# A nanobody against a four-helix bundle, substitution by substitution

The starting design was a 121-residue nanobody set against the helices and loops of a four-helix bundle protein from Segetibacter aerophilus. Nothing was measured in a lab: every structure and every effect described here is a computed prediction.

Target sequence: MVILGIPIHKTVTKFELQKGTKKFHVDVLKLCTYYPKNAAGYETAKQLIRAAGSVGANYRAACRGKSKADFIYKIEVVLEEADKSLYWLEISKEAELLPLSE

Starting nanobody: EVQLVESGGGLVQAGGFLRLSCELRGSTSFLVLAAWFRQAPGKEREFVAGMGLFALYAEFVKGRFTISRDNAKSTVYLQMSSLKPEDTAIYFCARLQGPLVSVPPEAYKYWGRGTQVTVSS

Folding the sequences together gives this model.
Amino acid sequence: MVILGIPIHKTVTKFELQKGTKKFHVDVLKLCTYYPKNAAGYETAKQLIRAAGSVGANYRAACRGKSKADFIYKIEVVLEEADKSLYWLEISKEAELLPLSE
Amino acid sequence: EVQLVESGGGLVQAGGFLRLSCELRGSTSFLVLAAWFRQAPGKEREFVAGMGLFALYAEFVKGRFTISRDNAKSTVYLQMSSLKPEDTAIYFCARLQGPLVSVPPEAYKYWGRGTQVTVSS
């Protein structure tokens, strides 16, 4: 919760987090234009896009503030989807599915 | 063992520019994941900006600083502009433990030695 304790933090606003997660999602979409047009490329890009989108979508849902328990639950999903995003990026690198510079 | 080496600090007049660099030596990660903190005398270490899967900035930055990375060089940069005397501090680099930036300094295990930034009026 420390990483995303923004609602009680004066250091980083909800707006900055929503902006960052949205940019991440957009950057992933742009990155996916470089995947090979085969089963490995299609499936890996699909999984990465889903995870990256879930980071932003669930954070925005958490900001709607229905209850503290609901907020905590949504933030835990954000963390899980962020870890998934990192995993798919790591796989993409190790399987050489993307240009080295990306 | 991961070593973090900061550089680029110095003395600059108000309104000036500096670029800080943090090299993560010994890292095996394909992504450079690091954050910048600062500590002024008599104050607690505070978050400035971080680069995880995406960049995150403290509110006081207000667009004056830009964080970036160069994965090939294992380096994270902090481009500082429109510097103010209140930006005077030792700037520290810290390695992220996961894919997302953490704001509290207690969440970080690996730190650099810091680089002094002094902004004169």
């Amino acid at each position: 919760m420390v990483i995303l304790g923004i609602p009680i933090h004066k250091t980083v606003t909800k707006f900055e987090l929503q902006k960052g997660t949205k940019k991440f999602h957009v950057d992933v979409l742009k990155l996916c234009t470089y995947y090979p047009k085969n089963a490995a490329g299609y499936e890996t890009a699909k999984q990465l896009i889903r995870a990256a989108g879930s980071v932003g979508a669930n954070y925005r849902a958490a900001c709607r503030g229905k209850s503290k328990a609901d907020f905590i639950y949504k933030i835990e999903v954000v963390l899980e989807e962020a870890d998934k995003s990192l995993y798919w990026l790591e796989i993409s690198k190790e399987a050489e599915l993307l240009p080295l510079s990306e | 063992e991961v070593q973090l080496v900061e550089s680029g600090g110095g003395l600059v007049q108000a309104g000036g520019f500096l670029r800080l660099s943090c090299e993560l030596r010994g890292s095996t990660s394909f992504l450079v994941l690091a954050a910048w903190f600062r500590q002024a005398p008599g104050k607690e270490r505070e978050f400035v900006a971080g680069m995880g899967l995406f960049a995150l900035y403290a509110e006081f930055v207000k667009g004056r600083f830009t964080i970036s990375r160069d994965n090939a060089k294992s380096t994270v940069y902090l481009q500082m502009s429109s510097l103010k005397p209140e930006d005077t501090a030792i700037y520290f680099c810290a390695r992220l433990q996961g894919p997302l930036v953490s704001v509290p300094p207690e969440a970080y295990k690996y730190w650099g030695r810091g680089t002094q930034v002094t902004v004169s009026s």

Residues are numbered sequentially along each chain, without an antibody numbering scheme.

The nanobody sat mostly on nonpolar contacts. In CDR1, Phe30 lay against the target's Leu86, Leu89, Glu90 and Lys93. In CDR2, Leu53, Phe54 and Leu56 covered a patch around the target's Leu17 and Phe24, while in CDR3, Pro99 and Leu100 met the helix at Ala82. The target loop from His9 to Thr13 was held by the binder's Val103, Glu59 and framework residue Phe47.

A script chose the substitutions, and each trial was built on and compared with the best design so far, called the template.

## Trial 1: p.Leu56Arg + p.Pro104Leu

Predicted affinity fell sharply with this pair, and the template stayed. Leu56 in CDR2 had rested on the target's Val12 and Leu17, while Pro104 in CDR3 only grazed His9. The variant had no reliable placement on the target. A charged arginine seems ill-suited to that greasy patch, but the two substitutions were not tested apart.

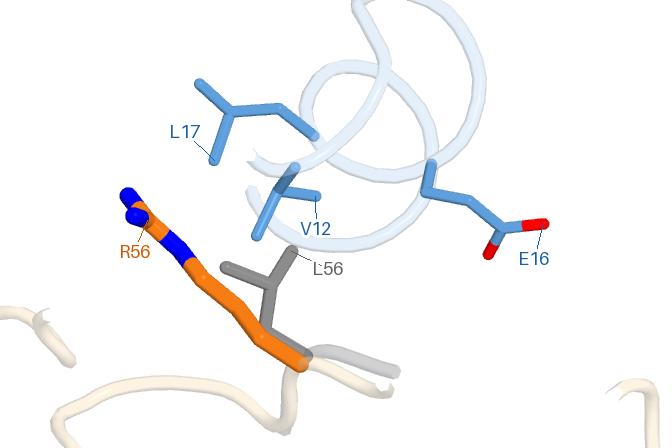
Close-up of p.Leu56Arg near target Val12, Glu16 and Leu17, with the old side chain gray, the new one orange and target residues blue. Each close-up shows one of several predicted models, with close polar atoms joined by dashes; only those that persist from model to model count as bonds in the text.

## Trial 2: p.Leu56Phe + p.Pro104Phe

With phenylalanine at both positions, predicted affinity was far lower than the template's, and no convincing complex emerged. Position 56 remained hydrophobic, so charge could not explain this result. The space by the target's Val12 and Leu17 may fit leucine better than a rigid ring, although the change at 104 could also have contributed.

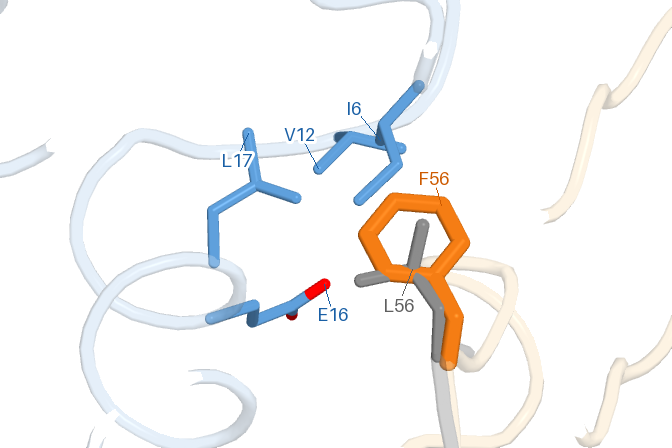
Close-up of p.Leu56Phe with target Ile6, Val12, Glu16 and Leu17.

## Trial 3: p.Ser102Gly + p.Val103Ala

Trimming these CDR3 neighbours was expected to hurt, and the pair was dropped. Ser102 had brushed the target's Ile3, and Val103 had nestled against His9, Thr11 and Val12. The nanobody shifted, with Gly102 forming a backbone hydrogen bond to His9 and Ala103 one to Pro7. Framework Phe47 also rearranged its contacts along that loop. The new bonds apparently did not repay the lost packing and added flexibility.

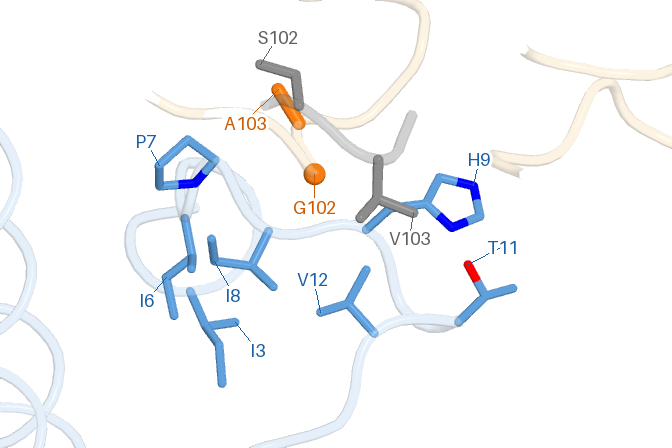
Close-up of p.Ser102Gly + p.Val103Ala with target Ile3, Pro7, His9, Thr11 and Val12.

## Trial 4: p.Phe54Thr

Threonine at this CDR2 position brought a large drop in predicted affinity and was not kept. Phe54 had spread across the target's Gly20, Thr21 and Phe24, and without it the nanobody found no dependable position. Glycine leaves a hollow on a helix surface that a broad ring can cover, and small, polar threonine probably could not.

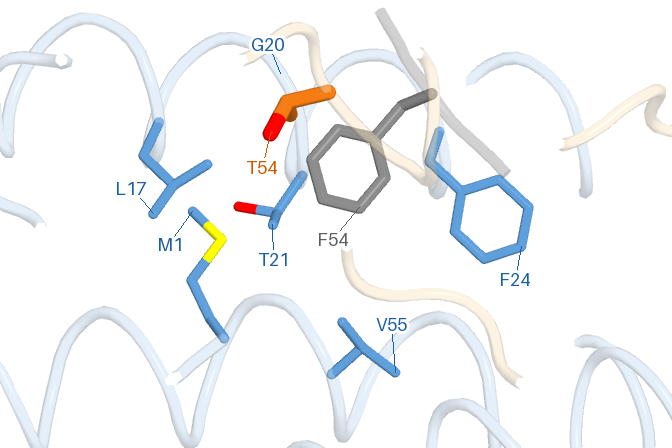
Close-up of p.Phe54Thr with target Leu17, Gly20, Thr21 and Phe24.

## Trial 5: p.Leu31Arg

Predicted affinity fell with arginine here, leaving the template unchanged. Leu31 in CDR1 had only skimmed the target's Leu86 and Leu89. Arg31 pressed against Leu89 but formed no salt bridge, so the cost may have come from placing an unpaired charge beside leucines.

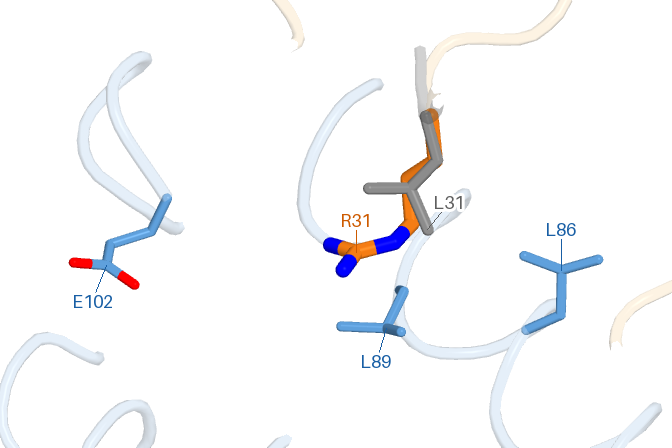
Close-up of p.Leu31Arg with target Leu86, Leu89 and Glu102.

## Trial 6: p.Ala55Val

This CDR2 substitution was expected to hurt and was set aside. Alanine and valine alike made only glancing contact with the target's Gly20, and the binder's Leu100 actually gained a contact with Leu4. The contacts do not explain the decline.

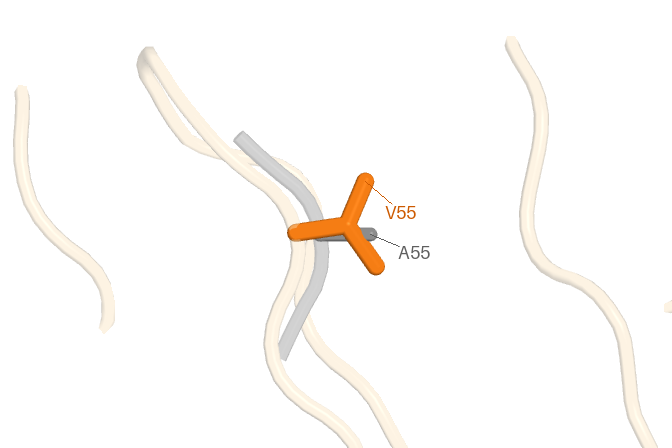
Close-up of p.Ala55Val, with no target residue near enough to be drawn.

## Trial 7: p.Leu53Thr + p.Phe54Leu

Predicted affinity was much lower for this CDR2 pair, so the template stood. Leu53 had bridged the target's Phe24 and Ala82, with Phe54 beside it on Gly20, Thr21 and Phe24. The variant could not be placed with confidence. Both substitutions removed nonpolar surface around Phe24, a plausible cause, though their shares are unknown.

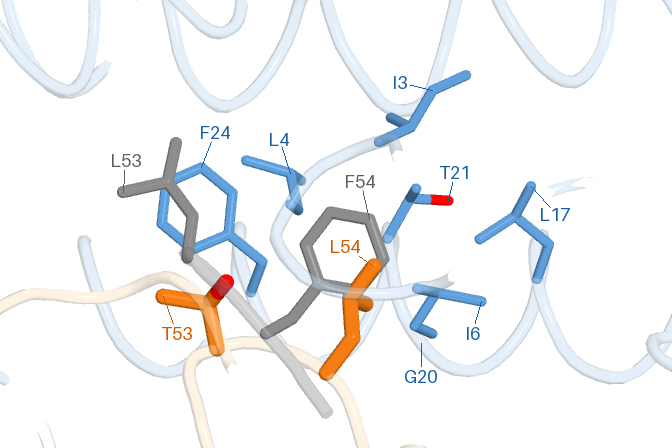
Close-up of p.Leu53Thr + p.Phe54Leu with target Leu17, Gly20, Thr21 and Phe24.

## Trial 8: p.Gly98Arg

Predicted affinity rose with arginine here, and the variant became the template. Gly98 in CDR3 had made no consistent contact. Arg98 formed a salt bridge with the target's Asp83 and a hydrogen bond to the backbone of Leu79. Its long, positive side chain likely suited this spot because an acidic partner was within reach and no existing packing had to be given up.

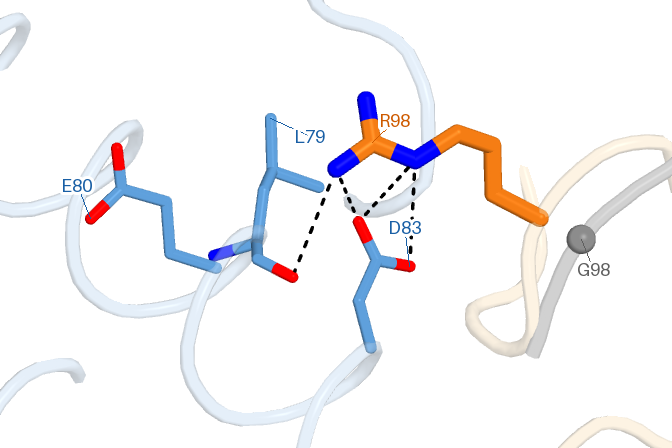
Close-up of p.Gly98Arg with target Leu79, Glu80 and Asp83.

## Trial 9: p.Pro99Leu

Leucine at this CDR3 position was expected to hurt badly and was discarded. Pro99 had fitted against the target's Ala82, Asp83 and Leu86, whereas the variant gave no trustworthy complex. Proline is compact and restricts the backbone, so leucine may have both crowded the helix and loosened the loop.

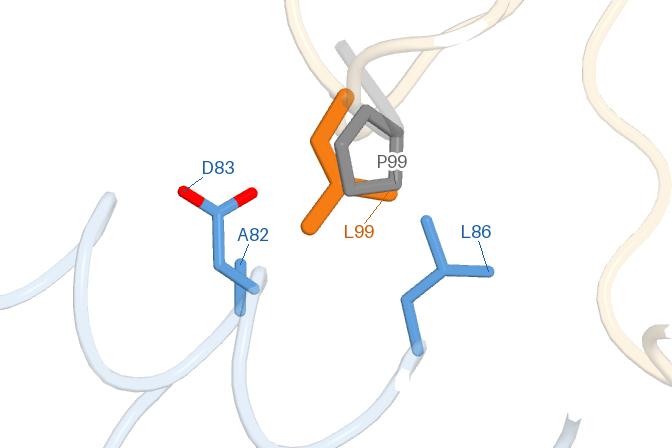
Close-up of p.Pro99Leu with target Ala82, Asp83 and Leu86.

## Trial 10: p.Leu100His

Predicted affinity fell steeply, and the template kept its leucine. That CDR3 side chain had lain on the target's Leu79 and Ala82, and with histidine the nanobody's placement became uncertain. These nonpolar neighbours probably offered nothing to satisfy the ring's polar nitrogens.

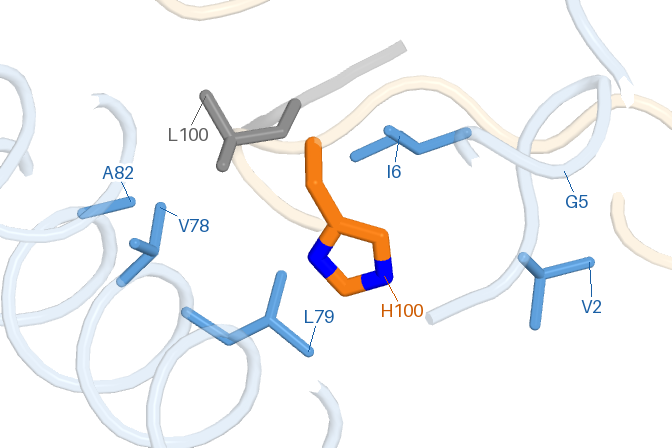
Close-up of p.Leu100His with target Val78, Leu79 and Ala82.

## Trial 11: p.Phe30Arg + p.Glu59Trp

Together these left predicted affinity far lower, and neither was kept. Phe30 in CDR1 had covered the target's Leu86, Leu89, Glu90 and Lys93, while Glu59 in CDR2 had paired its backbone with that of Thr11. No credible arrangement remained. Arginine may have spoiled the leucine contact, or bulky tryptophan may have disturbed the backbone pairing.

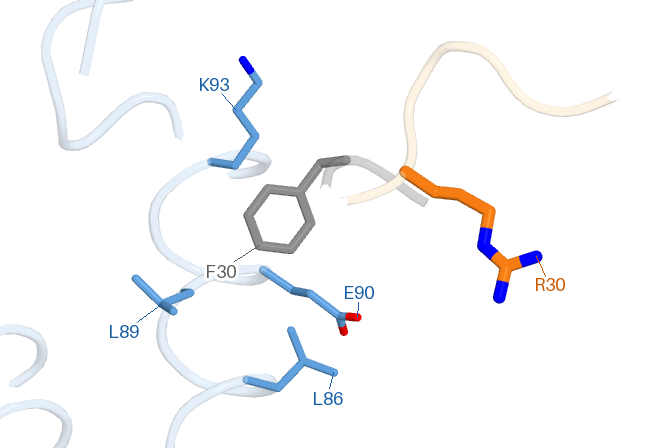
Close-up of p.Phe30Arg, with the variant laid onto the earlier design's pose, beside target Leu86, Leu89, Glu90 and Lys93.

## Trial 12: p.Glu59Asp

Predicted affinity was essentially unchanged, so the template stayed. Asp59 preserved the backbone hydrogen bond with the target's Thr11, and the binder's Leu100 picked up Val78. A bond between backbones needs no particular side-chain length, which may be why the shorter acid was tolerated.

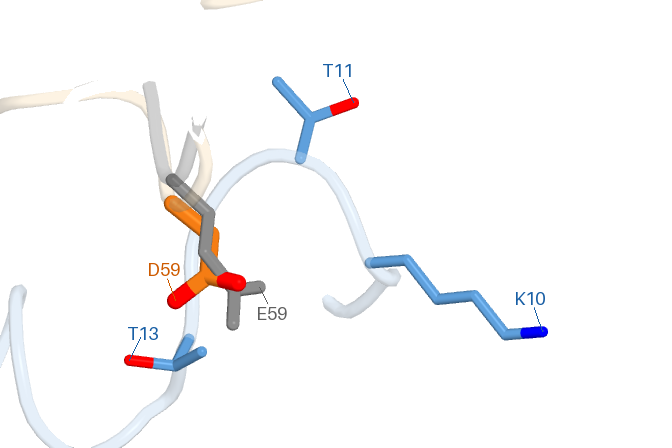
Close-up of p.Glu59Asp with target Lys10, Thr11 and Thr13.

## Trial 13: p.Arg98Ile

With isoleucine here, predicted affinity was lower, and arginine was retained. Ile98 leaned on the target's Leu79 but could form neither the hydrogen bond to its backbone nor the salt bridge with Asp83. The binder's Pro99 also lost touch with Asp83. Despite new packing elsewhere, the result suggests that arginine's polar tip mattered more than simply filling the space.

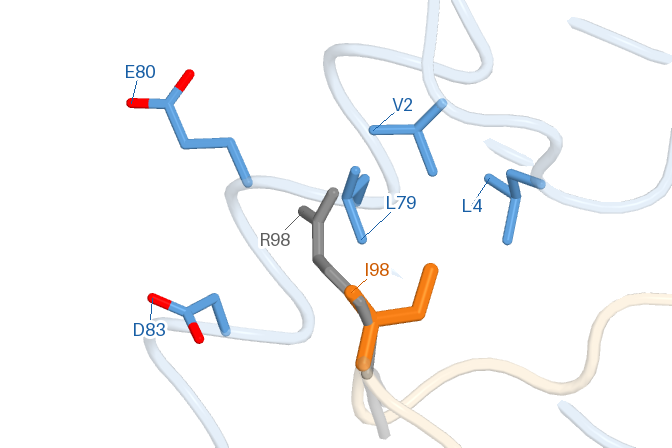
Close-up of p.Arg98Ile with target Leu79, Glu80 and Asp83.

## Trial 14: p.Leu53Asn

Asparagine was expected to hurt greatly and was not carried forward. Leu53 in CDR2 had sat between the target's Phe24 and Ala82, and the variant had no well-defined position. Asparagine is close to leucine in shape but polar, so this site appears to need a hydrophobic side chain. That also fits the threonine in trial 7.

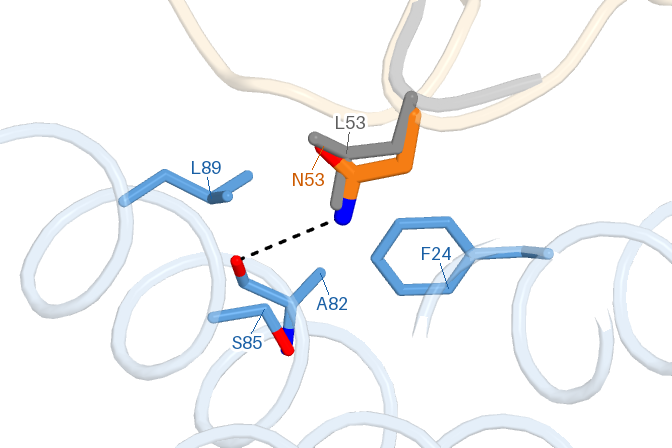
Close-up of p.Leu53Asn with target Phe24, Ala82, Ser85 and Leu89.

## Trial 15: p.Leu31Tyr + p.Ser102Asn

This pair was expected to help, and both substitutions entered the template. In CDR1, Leu31 had by now settled on the target's Leu86, but Tyr31 extended across Leu86, Leu89, Glu90 and Lys93. It took over most of the surface held by Phe30, and the binder's Ser29 gained a hydrogen bond to Glu90. In CDR3, Asn102 lay against Ile3, which serine had only brushed.

Tyrosine's ring and hydroxyl plausibly suit a surface where leucines border charged residues, but the gain cannot be assigned to either substitution alone.

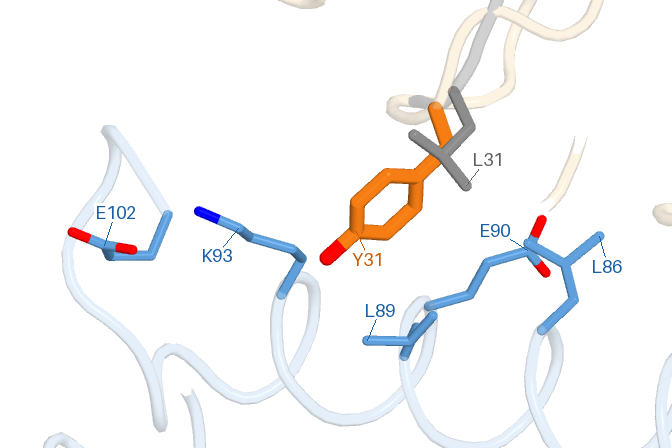
Close-up of p.Leu31Tyr with target Leu86, Leu89, Glu90 and Lys93.

## Trial 16: p.Pro104Phe

Predicted affinity was higher with this substitution, which joined the template. Pro104 in CDR3 had no lasting contact, whereas Phe104 reached the target's Ile3 and His9, probably covering unused surface. The binder's Asn102 gave up Ile3 and Leu53 left Leu86, while Arg98 gained packing on Leu79. The same phenylalanine had appeared in trial 2, which points to p.Leu56Phe as the problem there, though the template had since changed.

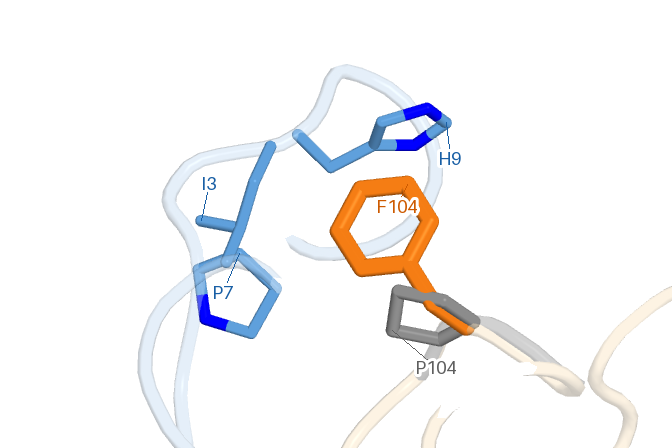
Close-up of p.Pro104Phe with target Ile3, Pro7 and His9.

## Trial 17: p.Asn102Val

Valine lowered predicted affinity, so asparagine stayed. Asn102 in CDR3 had been resting on the target's Gly5, and Val102 kept no regular contact. Branched valine may have fitted this part of the loop less well, and a new contact between the binder's Leu100 and the target's Val78 did not compensate.

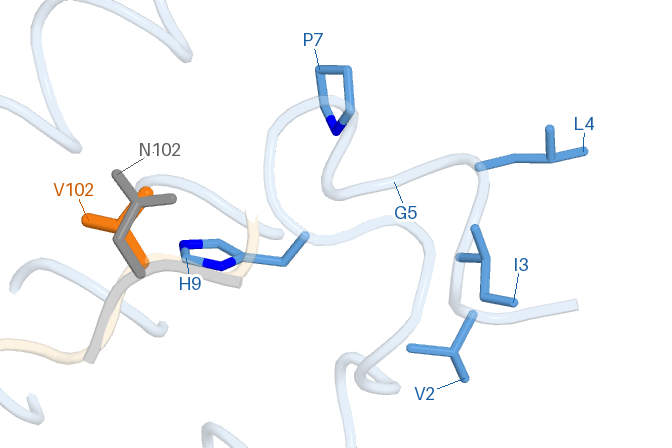
Close-up of p.Asn102Val with target Ile3, Leu4, Gly5 and Pro7.

## Trial 18: p.Phe30His

Histidine left predicted affinity about level, and the template was retained. Phe30 in CDR1 now touched only the target's Lys93. His30 lay against Glu90 and Lys93 and made a backbone hydrogen bond to Glu90. With Tyr31 covering the leucines, position 30 faced charged residues, where either ring seemed acceptable.

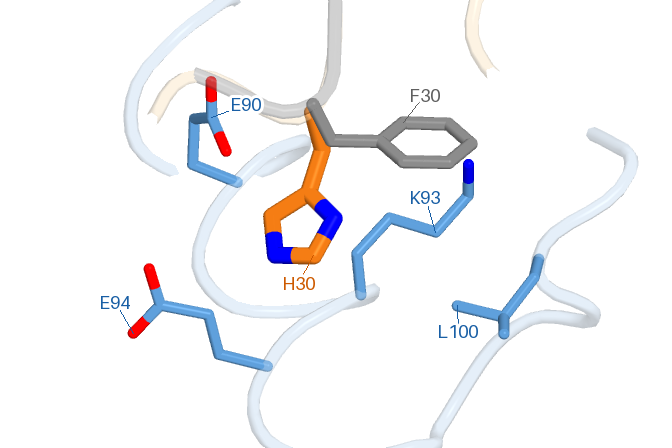
Close-up of p.Phe30His with target Glu90, Lys93 and Glu94.

## The final design

The best design came from trial 16 and carried p.Leu31Tyr + p.Gly98Arg + p.Ser102Asn + p.Pro104Phe. Its predicted affinity was far higher than the starting design's, and its interface was modelled with confidence. In that model, Arg98 formed salt bridges with both Glu80 and Asp83 of the target.

Final nanobody: EVQLVESGGGLVQAGGFLRLSCELRGSTSFYVLAAWFRQAPGKEREFVAGMGLFALYAEFVKGRFTISRDNAKSTVYLQMSSLKPEDTAIYFCARLQRPLVNVFPEAYKYWGRGTQVTVSS

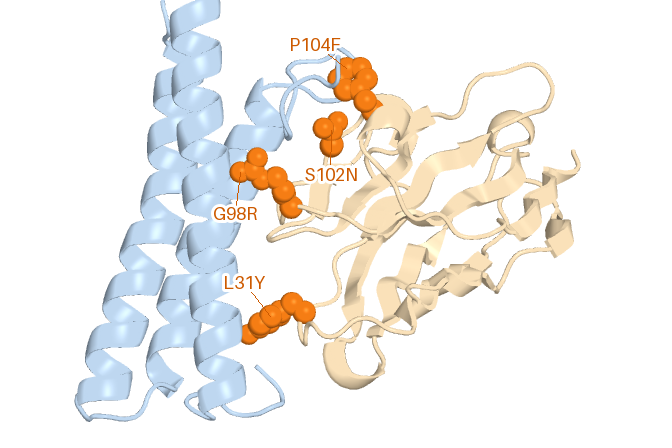
The whole final complex, with the target pale blue, the binder pale orange and side chains that differ from the start shown as orange spheres.

## What this target wants from a binder

The predictions favor a closely fitted hydrophobic core. On the binder, that means leucine at 53 against the target's Phe24 and Ala82, an aromatic ring at 54 over Gly20, compact proline at 99, and leucine at 100 against Leu79 and Ala82. Leucine at 56 and valine at 103 also look worth keeping, though they were only changed in pairs.

Around that core, the predictions favor arginine at 98 facing the target's Glu80 and Asp83, and phenylalanine at 104 on Ile3 and His9. They also favor tyrosine at 31 across Leu86 to Lys93, tested together with asparagine at 102. Position 59 accepted either acid with its backbone bond to Thr11 intact, and position 30 accepted histidine with Tyr31 present.

The predictions argue against polar or smaller side chains in the core, unpaired charges beside the target's leucines, extra bulk at binder positions 55, 56 and 99, and aliphatic replacements for Arg98 or Asn102.